The starting design is a nanobody of 124 residues, modelled against a short-chain dehydrogenase from Bacteroidota, of which the sequence here may be a single domain. It sits on the target through its CDR2 and CDR3 loops.

Target sequence: MDAASIEKFLATNTKKAGTINIHFKDRATVTGIFINTRDYDELKAKNFWRVVHTKNLERWKQTKDINLSRLFSGSGFTRLSAAAQ

Starting design: EVQLLESGGGLVQPGGSLRLSCAASGFTFSNYAMSWVRQAPGKGPEWVSGIFWNSGISYYARSVEGRFTISRDNSKNTLYLQMNSLRAEDTAVYYCAKEPSRYDIDLSGGFDHRGQGTLVTVSS

Residues are numbered sequentially along each chain, not by an antibody scheme, and belong to the binder unless marked as the target's. In CDR2, Phe52, Ile57 and Tyr59 cover a hydrophobic patch formed by target Leu43, Phe48 and Leu71. In CDR3, Tyr103 and Ile105 pair their backbones with a target strand, while Asp104 and Asp106 meet target arginines. All structures and outcomes here are computed predictions, unverified by measurement. Each round modifies the parent, meaning the best design so far.

Round 1 makes p.Tyr59Met + p.Ser108His. Tyr59 rests on target Leu43 and Leu71, and Ser108 grazes target Asn67. Against the parent, the variant loses on predicted affinity. It cannot be placed reliably, so its contacts are unknown. Flexible methionine may cover the leucines less well than a ring, but either substitution could be responsible.

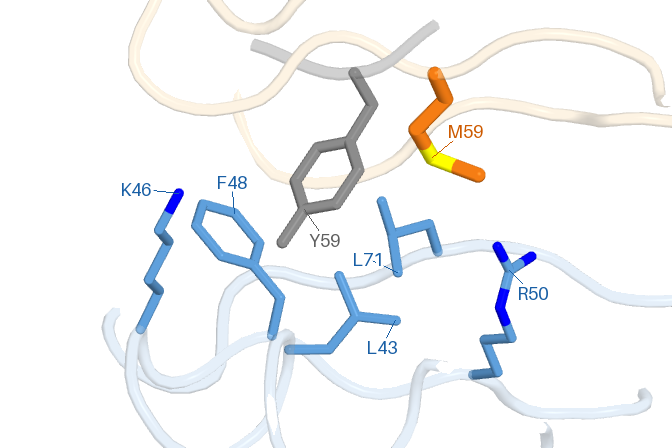
The p.Tyr59Met site near target Leu43 and Leu71, with the old side chain gray, the new one orange and target residues blue. Throughout, dashed lines are the polar contacts of just the one model drawn; only those that persist from model to model count as bonds in the text.

Round 2 makes p.Trp53Phe + p.Tyr103Arg. Trp53 brushes target Ser73 and Ser75; Tyr103 lies against target Phe24 and Gly76 and shares a backbone hydrogen bond with target Ser73. Grafting the pair onto the parent loosens its modelled grip. No dependable pose emerges, possibly because arginine puts a positive charge where an aromatic ring was packed.

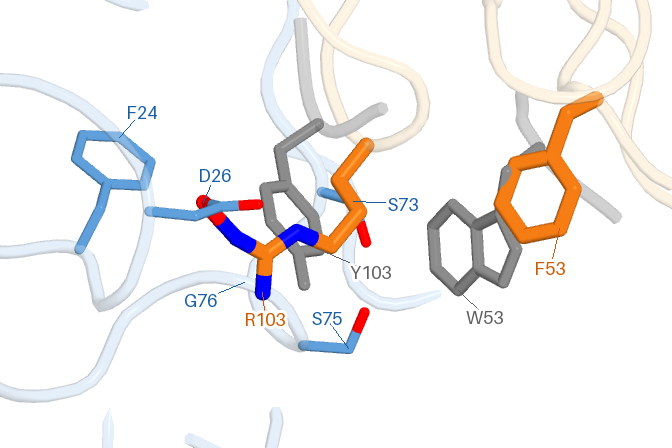
The p.Trp53Phe + p.Tyr103Arg sites with target Phe24, Ser73, Ser75 and Gly76.

Round 3 tries p.Asp104Leu + p.Ile105Val. Asp104 forms salt bridges with target Arg27 and Arg70 and touches target Phe72, while Ile105 bonds backbone to backbone with target Leu71. In predicted binding, the variant is inferior to the parent. Its placement is uncertain, but leucine offers the arginines no polar partner, which may contribute.

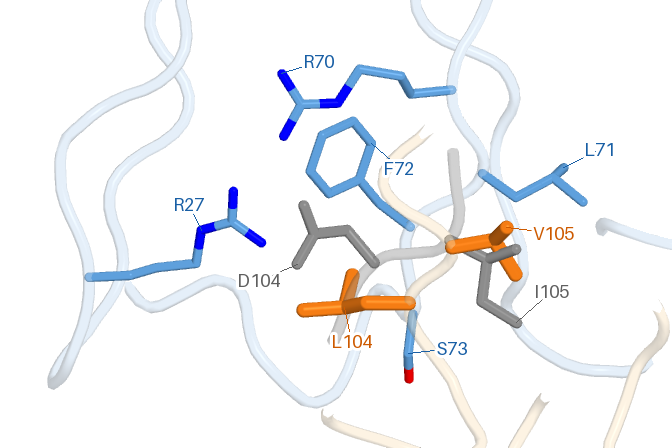
The p.Asp104Leu + p.Ile105Val sites with target Arg27, Arg70, Leu71 and Phe72.

Round 4 makes p.Tyr103His + p.Asp104Tyr, changing both the ring on target Phe24 and the carboxylate between target Arg27 and Arg70. Versus the parent, it is expected to bind worse. No trustworthy structure results; a smaller ring at 103 and uncharged bulk at 104 are both plausible costs.

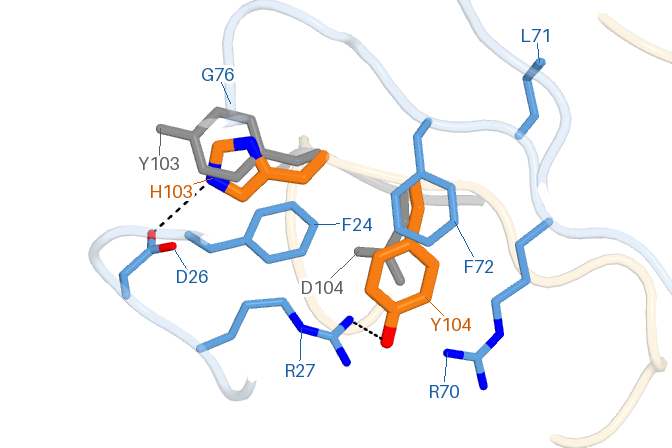
The p.Tyr103His + p.Asp104Tyr sites with target Phe24, Arg27 and Arg70.

Round 5 introduces p.Ile105Trp + p.Asp106Tyr. Ile105 holds the backbone of target Leu71, and Asp106 lies against target Arg70 in a salt bridge. Should these substitutions be made, recognition is predicted to deteriorate. The new contacts are unresolved, though losing a charge pair and adding two large rings could each disturb the loop.

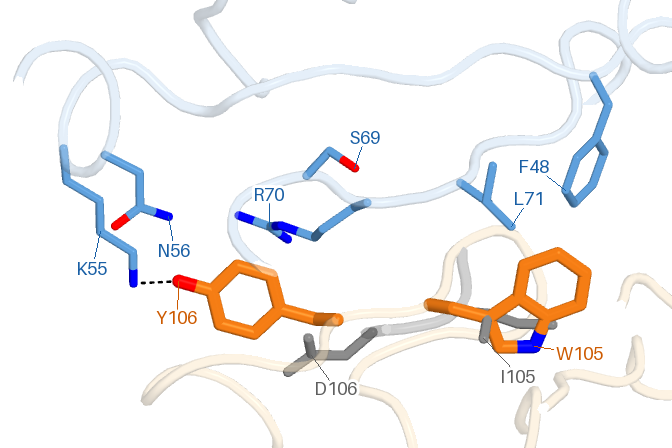
The p.Ile105Trp + p.Asp106Tyr sites with target Phe48, Arg70 and Leu71.

Round 6 makes p.Ser108Lys, where serine only skims target Asn67. Benchmarked against the parent, the variant ranks lower for computed binding. It has no reliable pose. Lysine may be unwelcome beside a target surface already bearing positive charges.

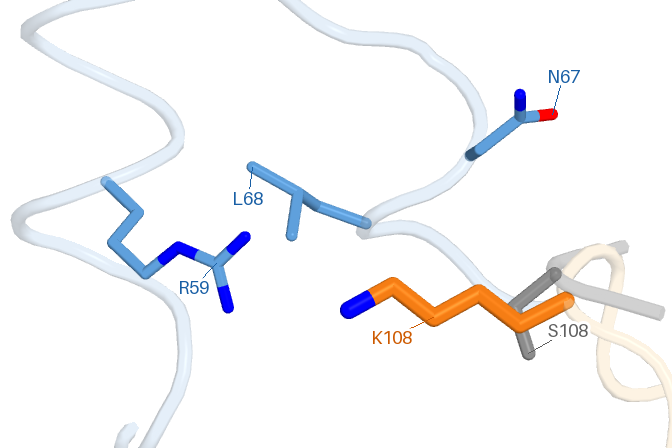
The p.Ser108Lys site with target Arg59, Asn67 and Leu68.

Round 7 tries p.Ser101Trp, at a CDR3 serine that leans on target Arg27. Against the parent, the variant loses on modelled affinity. Its position is left in doubt; perhaps an indole is too large for the space beside that arginine.

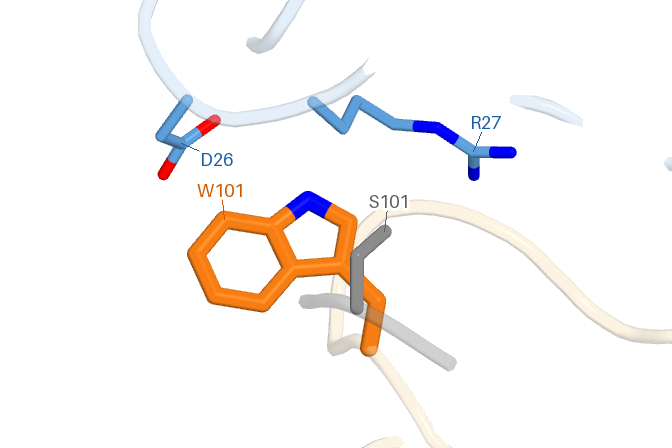
The p.Ser101Trp site with target Asp26 and Arg27.

Round 8 makes p.Ile105Leu + p.Ser108Thr, at the backbone link to target Leu71 and the faint contact with target Asn67. Grafting these onto the parent weakens its predicted grip. Both changes are conservative, and without a credible pose the contacts do not explain the loss.

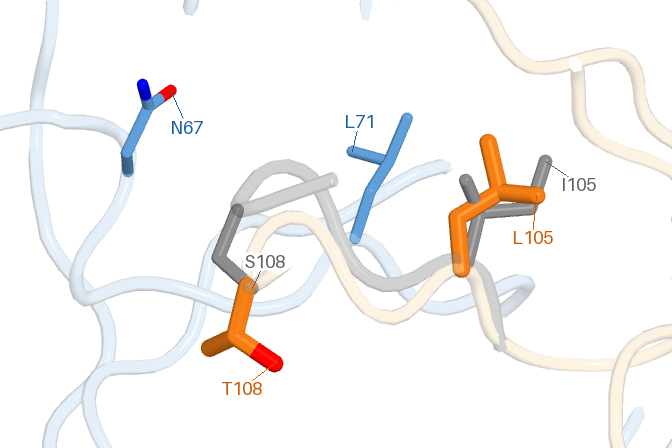
The p.Ile105Leu + p.Ser108Thr sites with target Asn67 and Leu71.

Round 9 introduces p.Phe52Val, where the ring sits against target Phe48 and Leu71. In computed binding, this makes the design inferior to the parent. No firm placement is found. Valine is also hydrophobic, but probably too short to span both target residues.

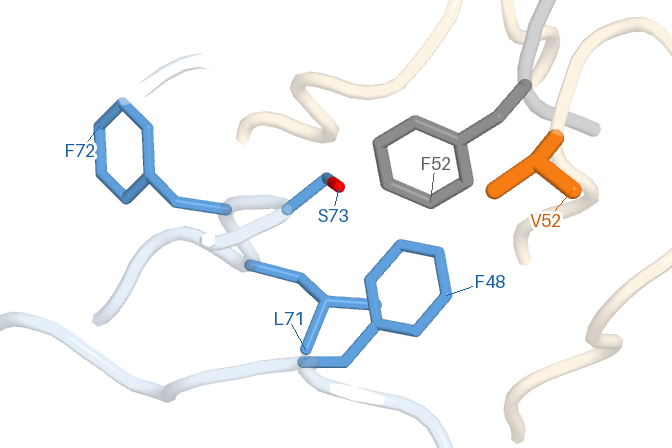
The p.Phe52Val site with target Phe48, Leu71 and Phe72.

Round 10 makes p.Phe52Tyr + p.Ile57Leu, altering two residues that both touch target Phe48. Versus the parent, the variant is predicted to bind worse. Its geometry is uncertain. Burying a hydroxyl or moving a side-chain branch could spoil the hydrophobic fit, and the two effects cannot be separated.

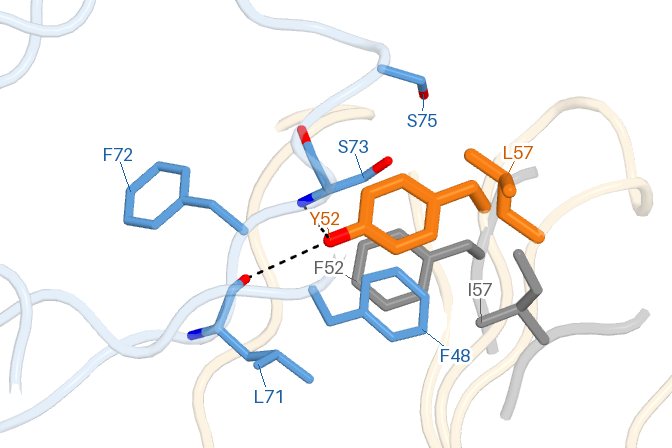
The p.Phe52Tyr + p.Ile57Leu sites with target Phe48, Leu71 and Ser73.

Round 11 tries p.Ser108Tyr, again at the light contact with target Asn67. With this substitution, recognition is expected to deteriorate. No dependable contacts can be read, but a bulky ring may crowd this edge of the interface.

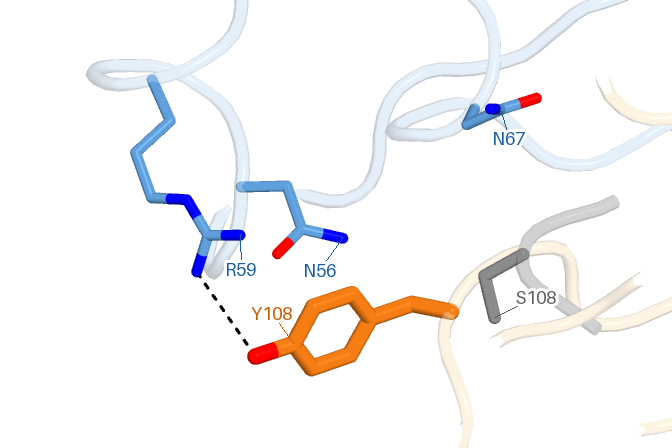
The p.Ser108Tyr site with target Asn56, Arg59 and Asn67.

Round 12 makes p.Ile105Phe, at the residue hydrogen-bonded to target Leu71. Benchmarked against the parent, it ranks lower for predicted binding. The pose is unresolved. Phenylalanine keeps the same backbone groups, so side-chain shape may govern how well they meet the target strand.

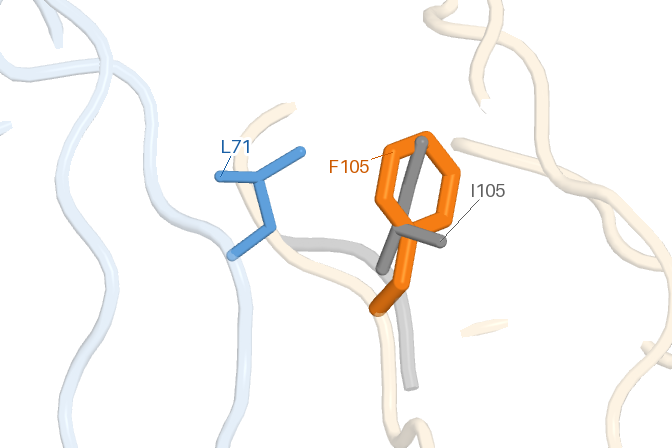
The p.Ile105Phe site with target Leu71.

Round 13 applies p.Asp104Ser + p.Ser108Asp to the parent, still the starting design. Asp104 bridges target Arg27 and Arg70, and Ser108 just reaches target Asn67. Against the parent, the variant wins on predicted affinity, and both substitutions are carried forward. Ser104 hydrogen-bonds to target Arg27 and keeps the contact with target Phe72, while Asp108 forms a salt bridge with target Lys55.

The pose also shifts: Phe52 gains contact with target Phe72, Trp53 settles on target Ser73, and Tyr59 bonds to the backbone of target Ser69. Moving the negative charge while keeping a small polar group at 104 may let both loops seat better, although neither substitution can be credited alone.

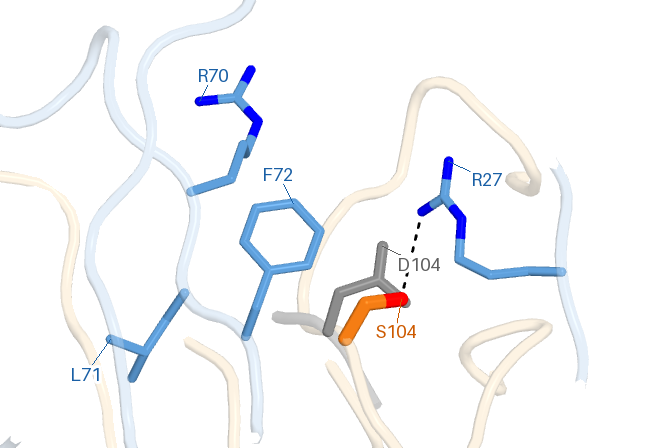
The p.Asp104Ser site with target Arg27, Arg70 and Phe72.

Round 14 makes p.Tyr59Arg. In the new parent, Tyr59 touches target Arg50 and Leu71 and hydrogen-bonds to target Ile66 and Ser69. Grafting arginine onto the parent greatly improves its modelled grip, and this variant becomes the parent. Arg59 lies along target Asp39, Leu43 and Leu71 and forms salt bridges with target Asp39 and Glu42. Its aliphatic stem probably preserves hydrophobic cover while its charged tip reaches the acidic pair, apparently outweighing the lost hydrogen bonds and the nearby positive charge of target Arg50.

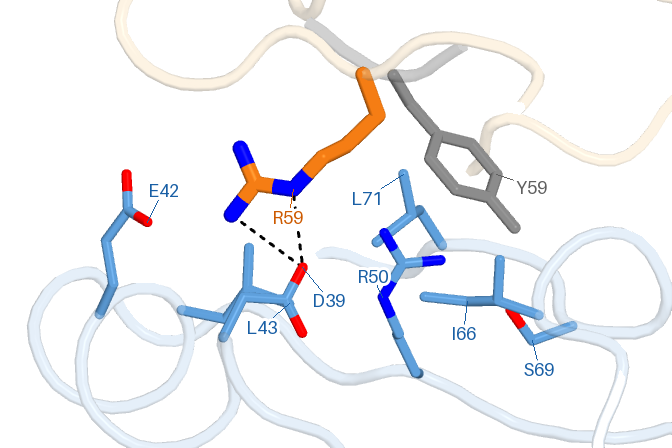
The p.Tyr59Arg site with target Asp39, Glu42, Leu43, Arg50 and Leu71.

Round 15 tries p.Ser104Lys + p.Ile105Val. Ser104 contacts target Arg27 and Phe72, and Ile105 retains its backbone bond to target Leu71. In predicted binding, the variant is far inferior to the parent. It cannot be positioned with confidence. Repulsion between lysine and target Arg27 is plausible, though valine may share the blame.

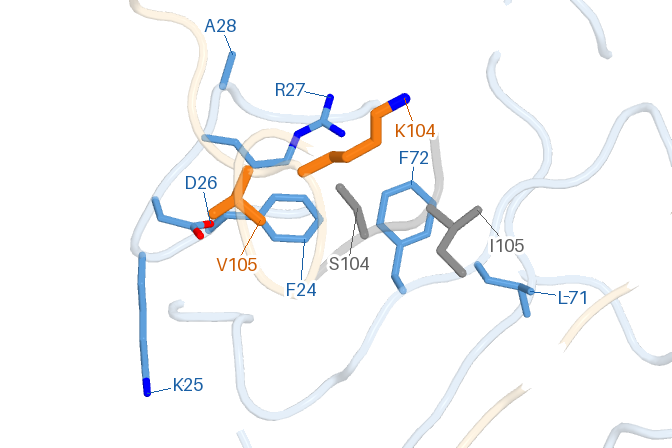
The p.Ser104Lys + p.Ile105Val variant laid onto the parent's pose, with target Arg27, Leu71 and Phe72.

Round 16 makes p.Asp106Pro + p.Asp108Gly. In this parent, Asp106 forms salt bridges with target Arg27 and Arg70, hydrogen-bonds to target His53 and touches target Phe72; Asp108 now pairs with target Arg70. Versus the parent, the variant is computed to bind far worse. No reliable pose remains. Removing both carboxylates probably leaves the basic patch without partners, and proline and glycine may also reshape the loop.

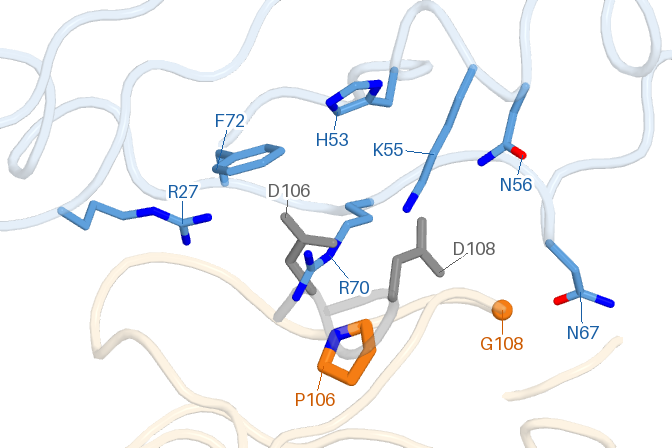
The p.Asp106Pro + p.Asp108Gly sites with target Arg27, His53, Arg70 and Phe72.

Round 17 introduces p.Arg59Ile + p.Asp106Tyr. Arg59 pairs with target Asp39 and Glu42, and Asp106 with target Arg27 and Arg70. Should both be replaced, recognition is predicted to deteriorate sharply. The new contacts are unknown, but the loss of salt bridges from both loops is a likely cause.

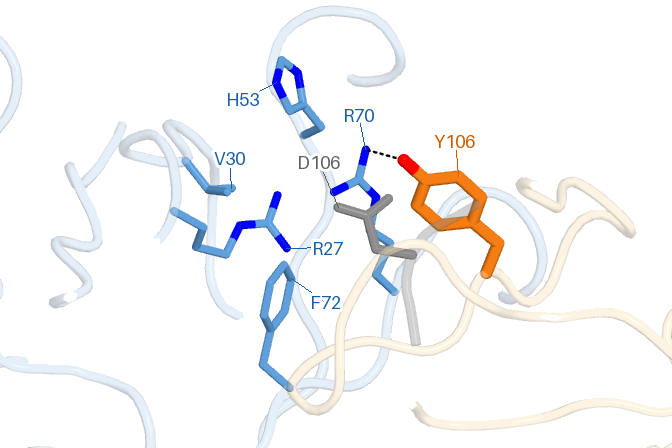
The p.Asp106Tyr site with target Arg27, His53, Arg70 and Phe72.

The best design overall comes from round 14 and carries p.Tyr59Arg + p.Asp104Ser + p.Ser108Asp. It is predicted to bind far better than the starting design, and its interface is modelled with moderate confidence.

Final design: EVQLLESGGGLVQPGGSLRLSCAASGFTFSNYAMSWVRQAPGKGPEWVSGIFWNSGISRYARSVEGRFTISRDNSKNTLYLQMNSLRAEDTAVYYCAKEPSRYSIDLDGGFDHRGQGTLVTVSS

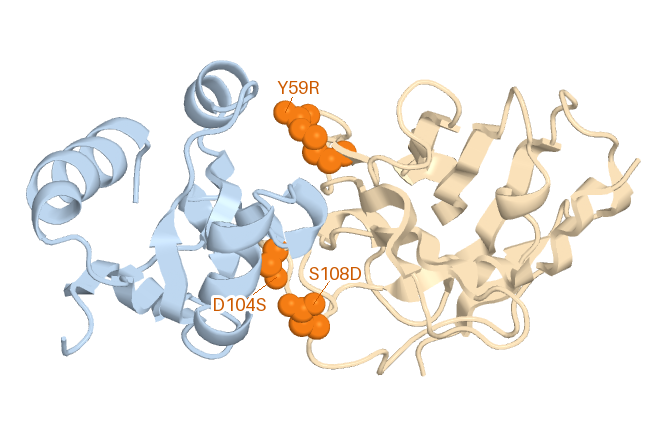
The whole final complex, with the target pale blue, the binder pale orange and the side chains that differ from the start as orange spheres.

For this target, the predictions favor hydrophobic cover flanked by complementary charges. Phe52, Trp53 and Ile57 supply aromatic and aliphatic surface around target Phe48. Position 59 is best served by arginine, long enough to cross the target's leucines and reach its Asp39 and Glu42; this is the only gain traced to a single substitution. In CDR3, the predictions favor keeping Tyr103 and Ile105 along the target strand, small polar serines at 101 and 104 beside target Arg27, and aspartates at 106 and 108 facing the basic patch around target Arg70.

Single substitutions argue against shrinking position 52, placing large rings at 101, 105 or 108, and putting lysine at 108. Paired substitutions suggest, less directly, avoiding large or positive residues at 104 and the loss of the carboxylate at 106.